The starting design is a nanobody that sits against a mostly helical patch of a sigma factor-like helix-turn-helix DNA-binding protein from Shouchella clausii. All structures and binding effects here are computed, and none has been tested experimentally.

Target: MRIEDALSVLTENEKEIFLMHYARNLSLGQIAKYRNVKKTSVQNQLERAKRKIREQTSCSLFAFAG

Starting nanobody: EVKLVESGGGLVQPGGSLRLSCAASGSISRFWHMGWYRQTPGKQRDLVADINDGGRTLYGDSVKGRFTISRDNTKNTVYLQMNSLKPEDTAVYYCYGMGYSGAQYWGQGTQVTVSS

Folding the sequences together gives this model.
């Protein structure tokens, strides 16, 4: 599974948070300000996104990464 | 192929204003996020402003209250209104876009110089 396919399993909010943090290098605090929510809400959504991606990649992509 | 083209940079006195524009060209999906980063020599690019396709914004702390980002989704164009400019705002300003796939695009940069 390619990273783009793994991202497809995320809700739009999870995907936005994930990309803002990892692709845009924005802090959780900046993302919380952007979304007008508490930092813990962002942390929870980010952890959920990471869990979903990890589950998908462990089914397919880990065999290639070794 | 997608290209981002900045315009509107230049020399301005402290306290002055400039308006930057950035238009996407080529085979275009709508960008999920567009925005501006700036860079001074020897330093990393810093976030200036970001806007998503629904109009939600984020500003860097040093520009909040002075700069306003906006976009026209039908033209894939983002704007930065810069008011109350200070010498510290002198930098190369880079336009940025991110698609829903996470693909990222950067413009060539436009120089903004704030000096008396």
């Amino acid at each position: 599974m390619r990273i783009e396919d793994a991202l497809s399993v995320l809700t739009e909010n999870e995907k936005e948070i994930f990309l803002m943090h990892y692709a845009r290098n924005l802090s959780l605090g900046q993302i919380a300000k952007y979304r007008n929510v508490k930092k813990t809400s962002v942390q929870n959504q980010l952890e959920r996104a990471k869990r979903k991606i990890r589950e998908q990649t462990s089914c397919s992509l880990f065999a290639f990464a070794g | 192929e997608v290209k981002l083209v900045e315009s509107g940079g230049g020399l301005v006195q402290p306290g002055g204003s400039l308006r930057l524009s950035c238009a996407a060209s080529g085979s275009i999906s709508r960008f999920w996020h567009m925005g501006w980063y700036r860079q001074t020599p020897g330093k990393q690019r810093d976030l200036v402003a970001d806007i998503n396709d629904g109009g939600r914004t984020l500003y860097g702390d040093s520009v909040k209250g002075r700069f306003t980002i906006s976009r026209d989704n039908t033209k894939n164009t983002v704007y930065l209104q810069m008011n109350s400019l200070k010498p510290e705002d002198t930098a190369v300003y880079y336009c940025y876009g991110m698609g829903y796939s996470g693909a990222q695009y950067w413009g060539q940069g436009t120089q903004v110089t704030v000096s008396s």

Numbering is sequential along each chain, not by antibody convention. The binder's CDR1 covers target Glu16 and its neighbors, CDR2 lies against target Tyr34, and binder Tyr37, Asp50, Tyr96 and Met98 gather around target Arg24. Each mutant is made from, and compared with, the best design so far, called the incumbent.

## Mutant 1

The swap p.Ser101Thr is predicted to be tolerated, leaving binding about unchanged. In CDR3, serine only grazes target Glu4 and Leu7, while threonine's extra methyl accompanies packing on Glu4. The incumbent stays.

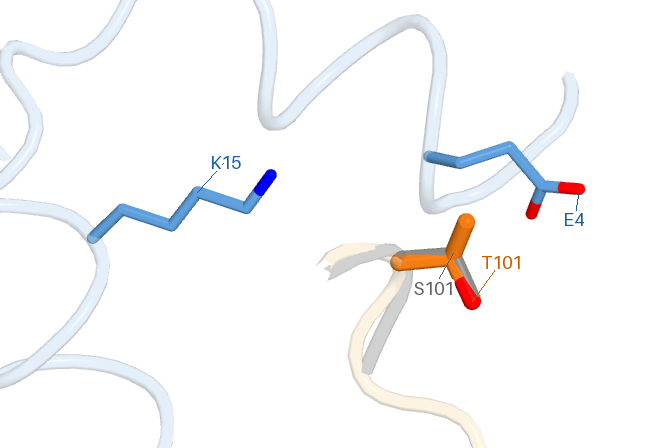
Binder p.Ser101Thr near target Glu4 and Lys15, with the old side chain gray, the new one orange and target residues blue. Dashes in these pictures mark polar contacts in a single prediction; some don't hold up in repeat predictions, and the text doesn't count them.

## Mutant 2

Together, p.Leu58Val and p.Ser101Tyr are predicted to be severely damaging. No reliable pose emerges. Valine may fit poorly where CDR2's leucine rests on target Gln30 and Tyr34, or tyrosine may crowd the interface edge.

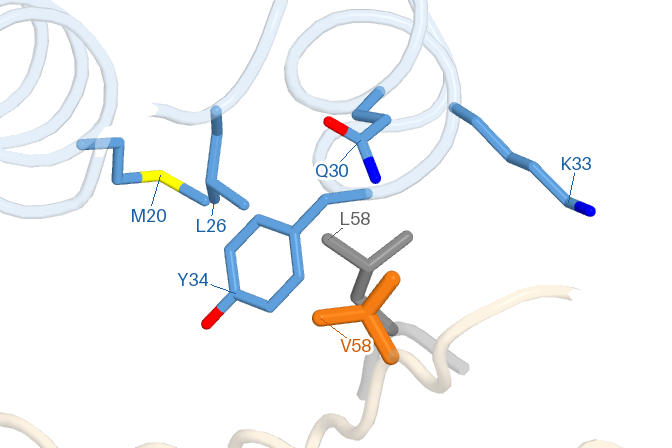
Binder p.Leu58Val near target Gln30 and Tyr34.

## Mutant 3

With p.His33Asn and p.Thr57Gln, the nanobody is a far poorer predicted binder and has no settled placement. Binder Thr57 hardly meets the target, but His33 hydrogen-bonds to target Glu16 and packs on it, Met20 and Tyr34. Losing that ring is the likelier cause.

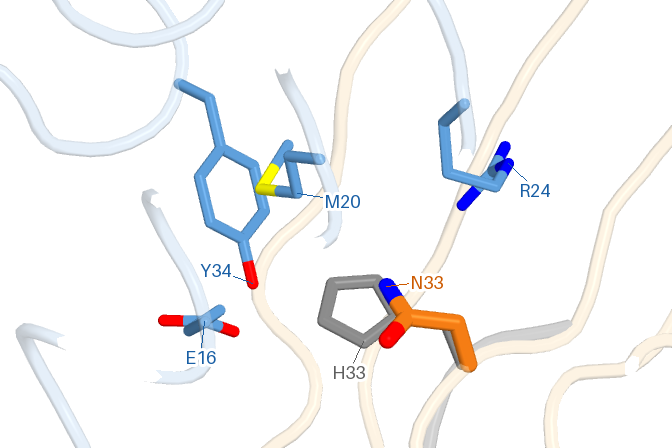
Binder p.His33Asn, overlaid on the earlier pose, near target Glu16, Met20 and Tyr34.

## Mutant 4

Combining p.Ser101Gln and p.Gln104Phe is predicted to destabilize the complex greatly. The pose becomes uncertain. Phenylalanine cannot reproduce glutamine's hydrogen bond to the backbone of target Ala23, though enlarging binder position 101 may also matter.

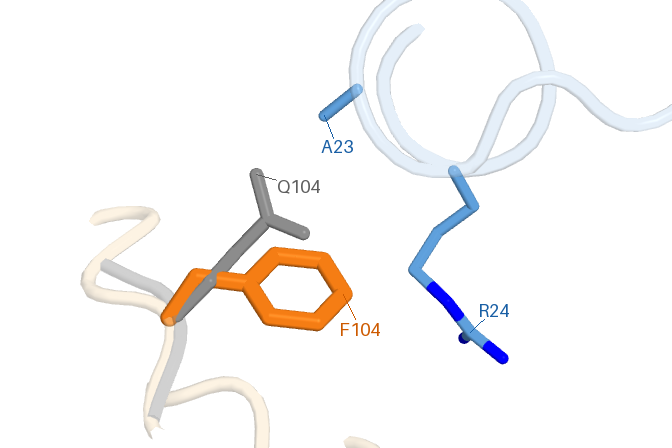
Binder p.Gln104Phe, overlaid on the earlier pose, near target Ala23 and Arg24.

## Mutant 5

The p.Leu58Phe, p.Tyr96Asp mutant is predicted to bind more weakly. Phenylalanine adds target Leu26 to leucine's contacts, and aspartate replaces tyrosine's hydrogen bond and packing on target Arg24 with a salt bridge. However, binder Asn52 loses its bond to target Glu16 and its packing on Tyr34, perhaps because the larger ring shifts CDR2.

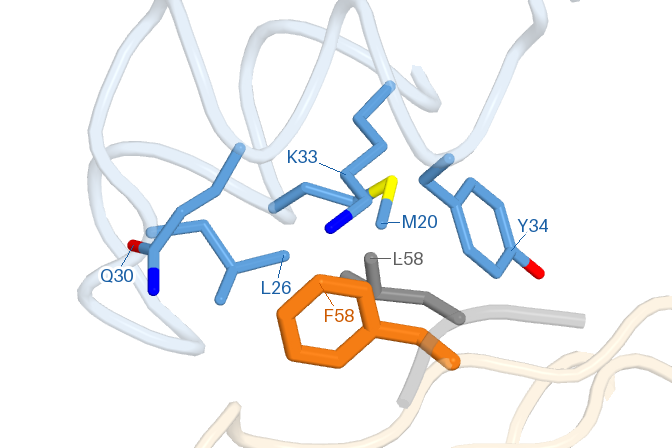
Binder p.Leu58Phe near target Leu26, Gln30 and Tyr34.

## Mutant 6

Pairing p.Arg56Ile with p.Leu58Ile gives a much poorer predicted binder. Both original residues lie against target Tyr34, and the arginine also hydrogen-bonds to its backbone, which isoleucine's side chain cannot do. No dependable pose remains to show which swap matters.

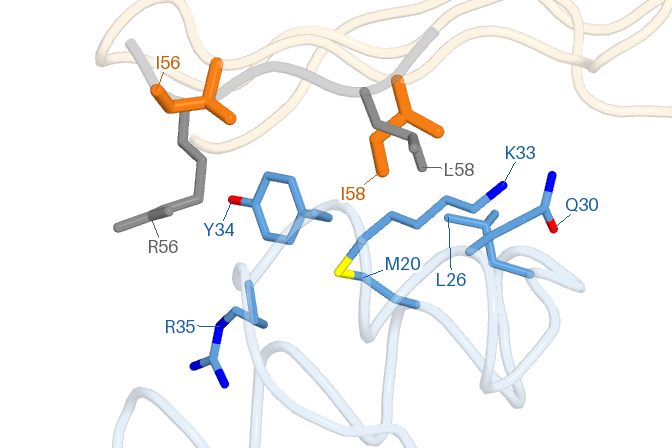
Binder p.Arg56Ile and p.Leu58Ile near target Gln30, Tyr34 and Arg35.

## Mutant 7

Alone, p.Asp50Asn is predicted to be highly damaging. The aspartate forms a salt bridge with target Arg24, and its similarly sized but neutral replacement yields no credible pose. The charge itself therefore appears important.

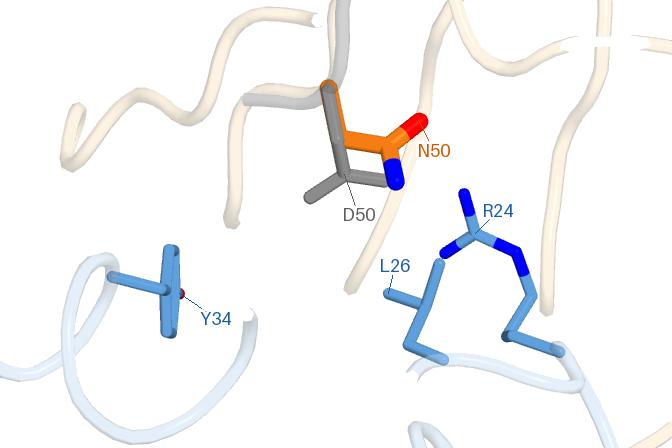
Binder p.Asp50Asn, overlaid on the earlier pose, near target Arg24.

## Mutant 8

With p.Tyr100Arg, the nanobody is predicted to bind more tightly. Tyrosine contributes a main-chain hydrogen bond to target Lys15. Arginine retains this and adds a salt bridge to target Glu12, the probable source of the gain. This mutant becomes the incumbent.

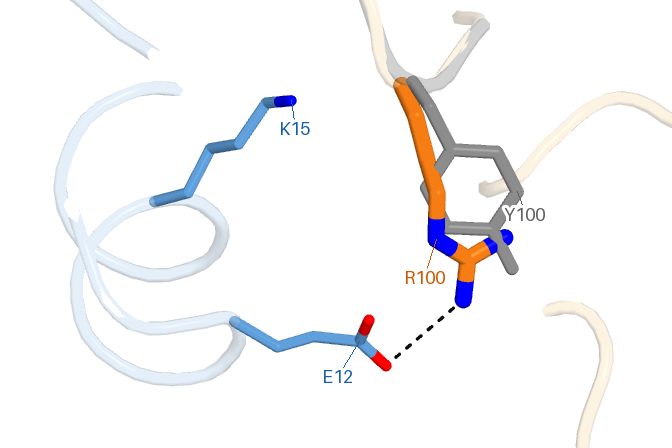
Binder p.Tyr100Arg near target Glu12 and Lys15.

## Mutant 9

The swaps p.His33Gly and p.Gly102Asn are predicted to destabilize the complex severely, leaving its arrangement unresolved. Glycine removes the ring that bonds to target Glu16, while asparagine adds bulk where CDR3 brushes target Leu19. Either could be responsible.

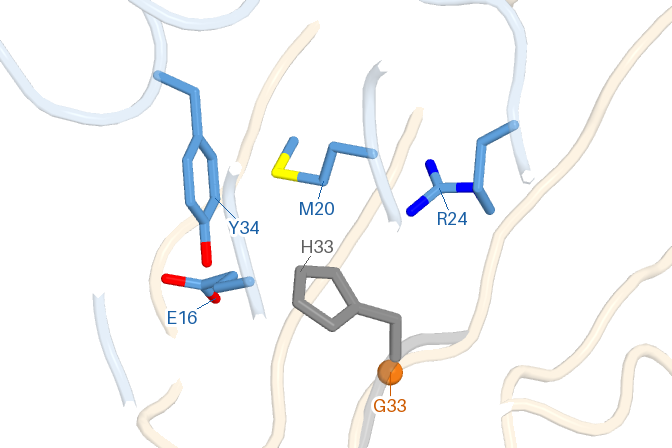
Binder p.His33Gly, overlaid on the earlier pose, near target Glu16, Met20 and Tyr34.

## Mutant 10

A mutant carrying p.Arg56Leu and p.Gly102Asp is predicted to bind far more weakly. It finds no reliable pose. Leucine cannot bond to the backbone of target Tyr34, and aspartate brings a possibly unwelcome charge near hydrophobic target Leu19.

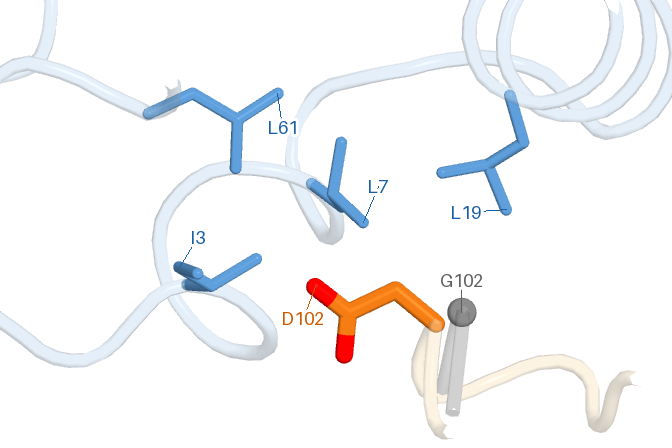
Binder p.Gly102Asp near target Ile3, Leu7, Leu19 and Leu61.

## Mutant 11

Introducing p.His33Gln and p.Leu58Ile is predicted to be very damaging. Glutamine could still hydrogen-bond to target Glu16 but lacks histidine's flat ring, and isoleucine reshapes the contact with target Gln30 and Tyr34. With the placement uncertain, both explanations remain tentative.

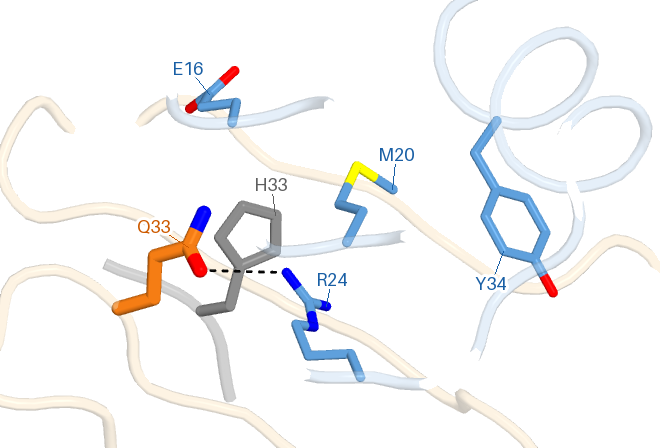
Binder p.His33Gln near target Glu16, Met20 and Tyr34.

## Mutant 12

The pair p.Trp32Leu and p.Tyr96Arg makes a far poorer predicted binder, without a convincing pose. Leucine offers less surface than the tryptophan lying across target Glu12, Lys15 and Glu16. Arginine may also repel target Arg24, the tyrosine's hydrogen-bond partner.

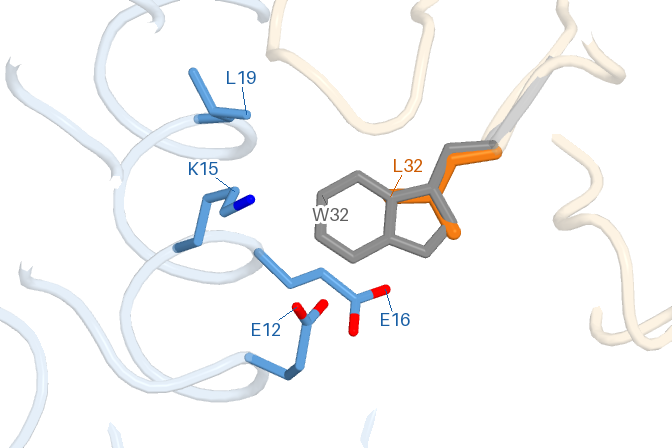
Binder p.Trp32Leu near target Glu12, Lys15 and Glu16.

## Mutant 13

Together, p.Thr57Ile and p.Tyr96Asp are predicted to stabilize the complex. Isoleucine, like threonine, only skims target Tyr34. Aspartate trades tyrosine's contacts with target Arg24 for a salt bridge, and binder His33 now packs on that arginine. Charge pairing is a plausible explanation, which would implicate phenylalanine in mutant 5, but neither swap is tested alone. Both enter the incumbent.

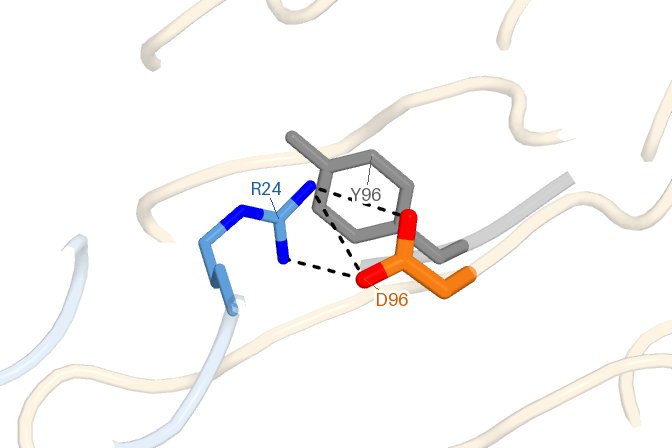
Binder p.Tyr96Asp near target Arg24.

## Mutant 14

With p.Ile57Pro and p.Leu58Ile, the design is predicted to bind more weakly. Proline has no steady target contact, while the new isoleucine adds target Leu26 to leucine's partners. Binder His33 loses target Tyr34, Asn52 loses its bond to target Glu16, and Asp61 loses its salt bridge to target Lys33, which binder Lys64 now approaches. These changes suggest a shift in CDR2.

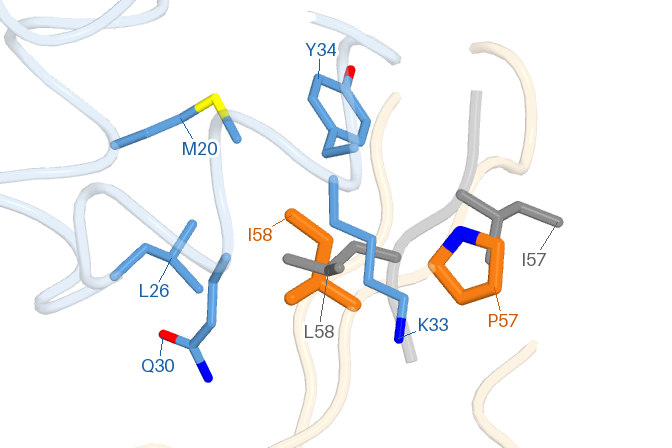
Binder p.Ile57Pro and p.Leu58Ile near target Leu26, Gln30 and Tyr34.

## Mutant 15

Combining p.Arg56Leu with p.Arg100Gln gives a poorer predicted binder. Leucine still packs on target Tyr34 but gives up the bond to its backbone. Glutamine hydrogen-bonds to target Lys15 through side chain and main chain, yet forfeits the salt bridge to target Glu12. Either loss could explain the decline.

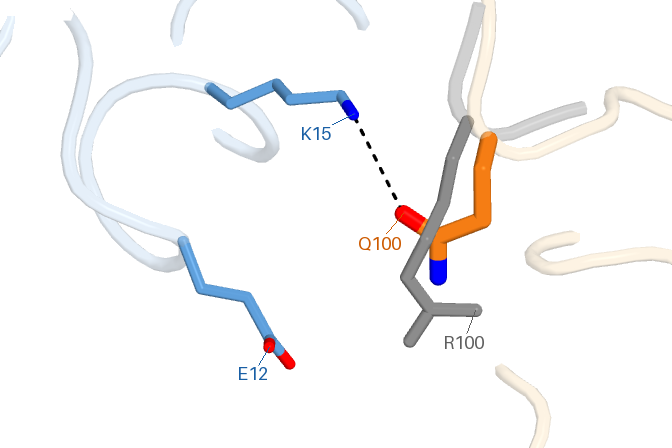
Binder p.Arg100Gln near target Glu12 and Lys15.

## Mutant 16

The combination of p.Leu58Ala and p.Arg100Lys is predicted to be advantageous. Alanine releases target Gln30 but keeps Tyr34, while lysine preserves the salt bridge to target Glu12 and makes a main-chain bond to Lys15. Binder Tyr37 gains packing on target Arg24. Against this, binder His33 loses target Tyr34, and target Lys33 loses its bridge to binder Asp61 and lies near binder Lys64. These mixed changes do not clearly explain the gain. Both swaps join the incumbent.

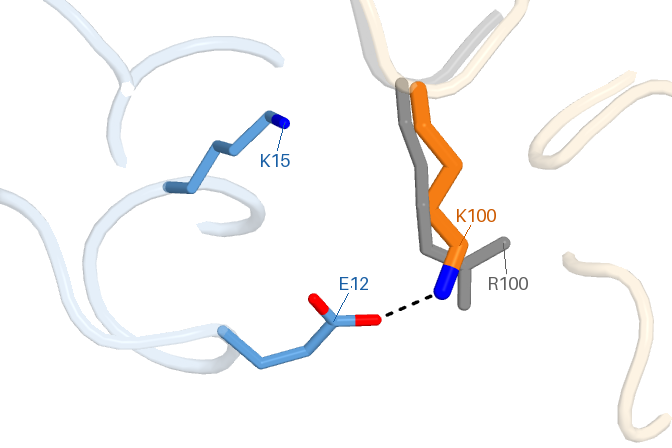
Binder p.Arg100Lys near target Glu12 and Lys15.

## Mutant 17

Adding p.Gly35Ser and p.Asn52Arg is predicted to destabilize the complex greatly, and no trustworthy pose results. Arginine may be too long to reproduce asparagine's hydrogen bonds to target Glu16 and Tyr34. Serine may intrude where glycine just reaches target Arg24.

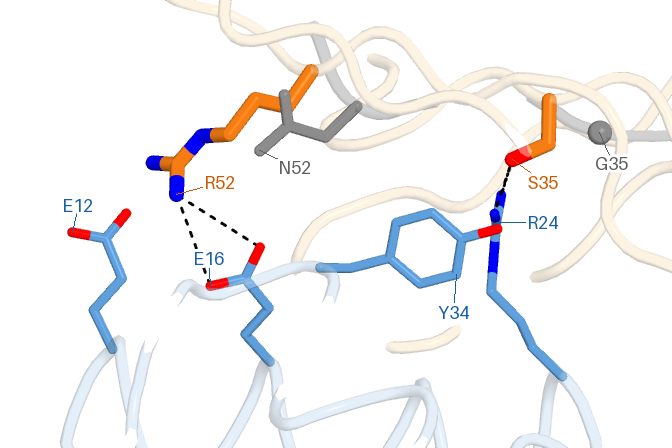
Binder p.Gly35Ser and p.Asn52Arg near target Glu16, Arg24 and Tyr34.

## Mutant 18

By itself, p.Gly35Met makes a much poorer predicted binder, with no clear placement. Although the glycine scarcely contacts target Arg24, it probably leaves room that the arginine needs and methionine would fill.

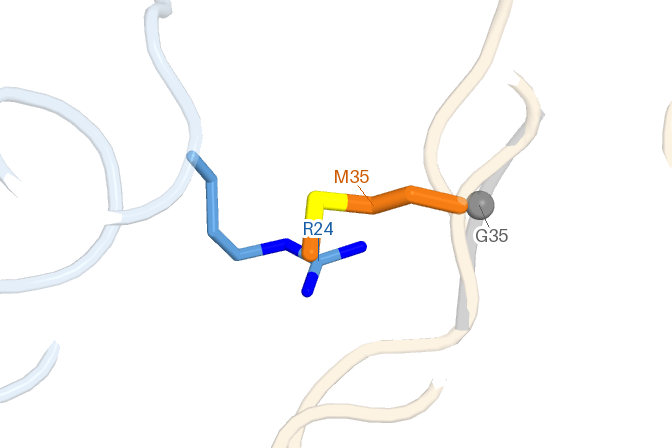
Binder p.Gly35Met, overlaid on the earlier pose, near target Arg24.

## The resulting design and the target's preferences

The best design is mutant 16, which differs from the start by p.Thr57Ile, p.Leu58Ala, p.Tyr96Asp and p.Tyr100Lys. It is a far better predicted binder, with a confidently modeled interface.

Final nanobody: EVKLVESGGGLVQPGGSLRLSCAASGSISRFWHMGWYRQTPGKQRDLVADINDGGRIAYGDSVKGRFTISRDNTKNTVYLQMNSLKPEDTAVYYCDGMGKSGAQYWGQGTQVTVSS

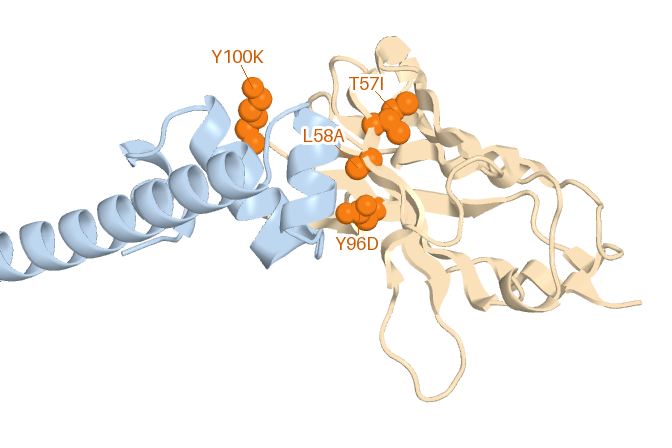
The final complex, with the target pale blue, the binder pale orange and side chains that differ from the start as orange spheres.

The predictions favor acidic side chains at binder positions 50 and 96 around target Arg24, flanked by Tyr37 and Met98, with glycine at 35. They also favor lysine or arginine at binder position 100, facing target Glu12.

On evidence from paired swaps, they support keeping the binder's Trp32 and His33 rings against the helix bearing target Glu16, Asn52 linking target Glu16 and Tyr34, Arg56 on Tyr34, and Gln104 bonding to target Ala23. Alanine suffices at binder position 58, where valine, isoleucine and phenylalanine appear only in poorer predicted binders.

The clearest changes to avoid in the binder are neutralizing Asp50 and placing bulk at position 35. Proline at 57, arginine at 96, large residues at 101 and replacements for Gly102 are also suspect, although none is tested alone.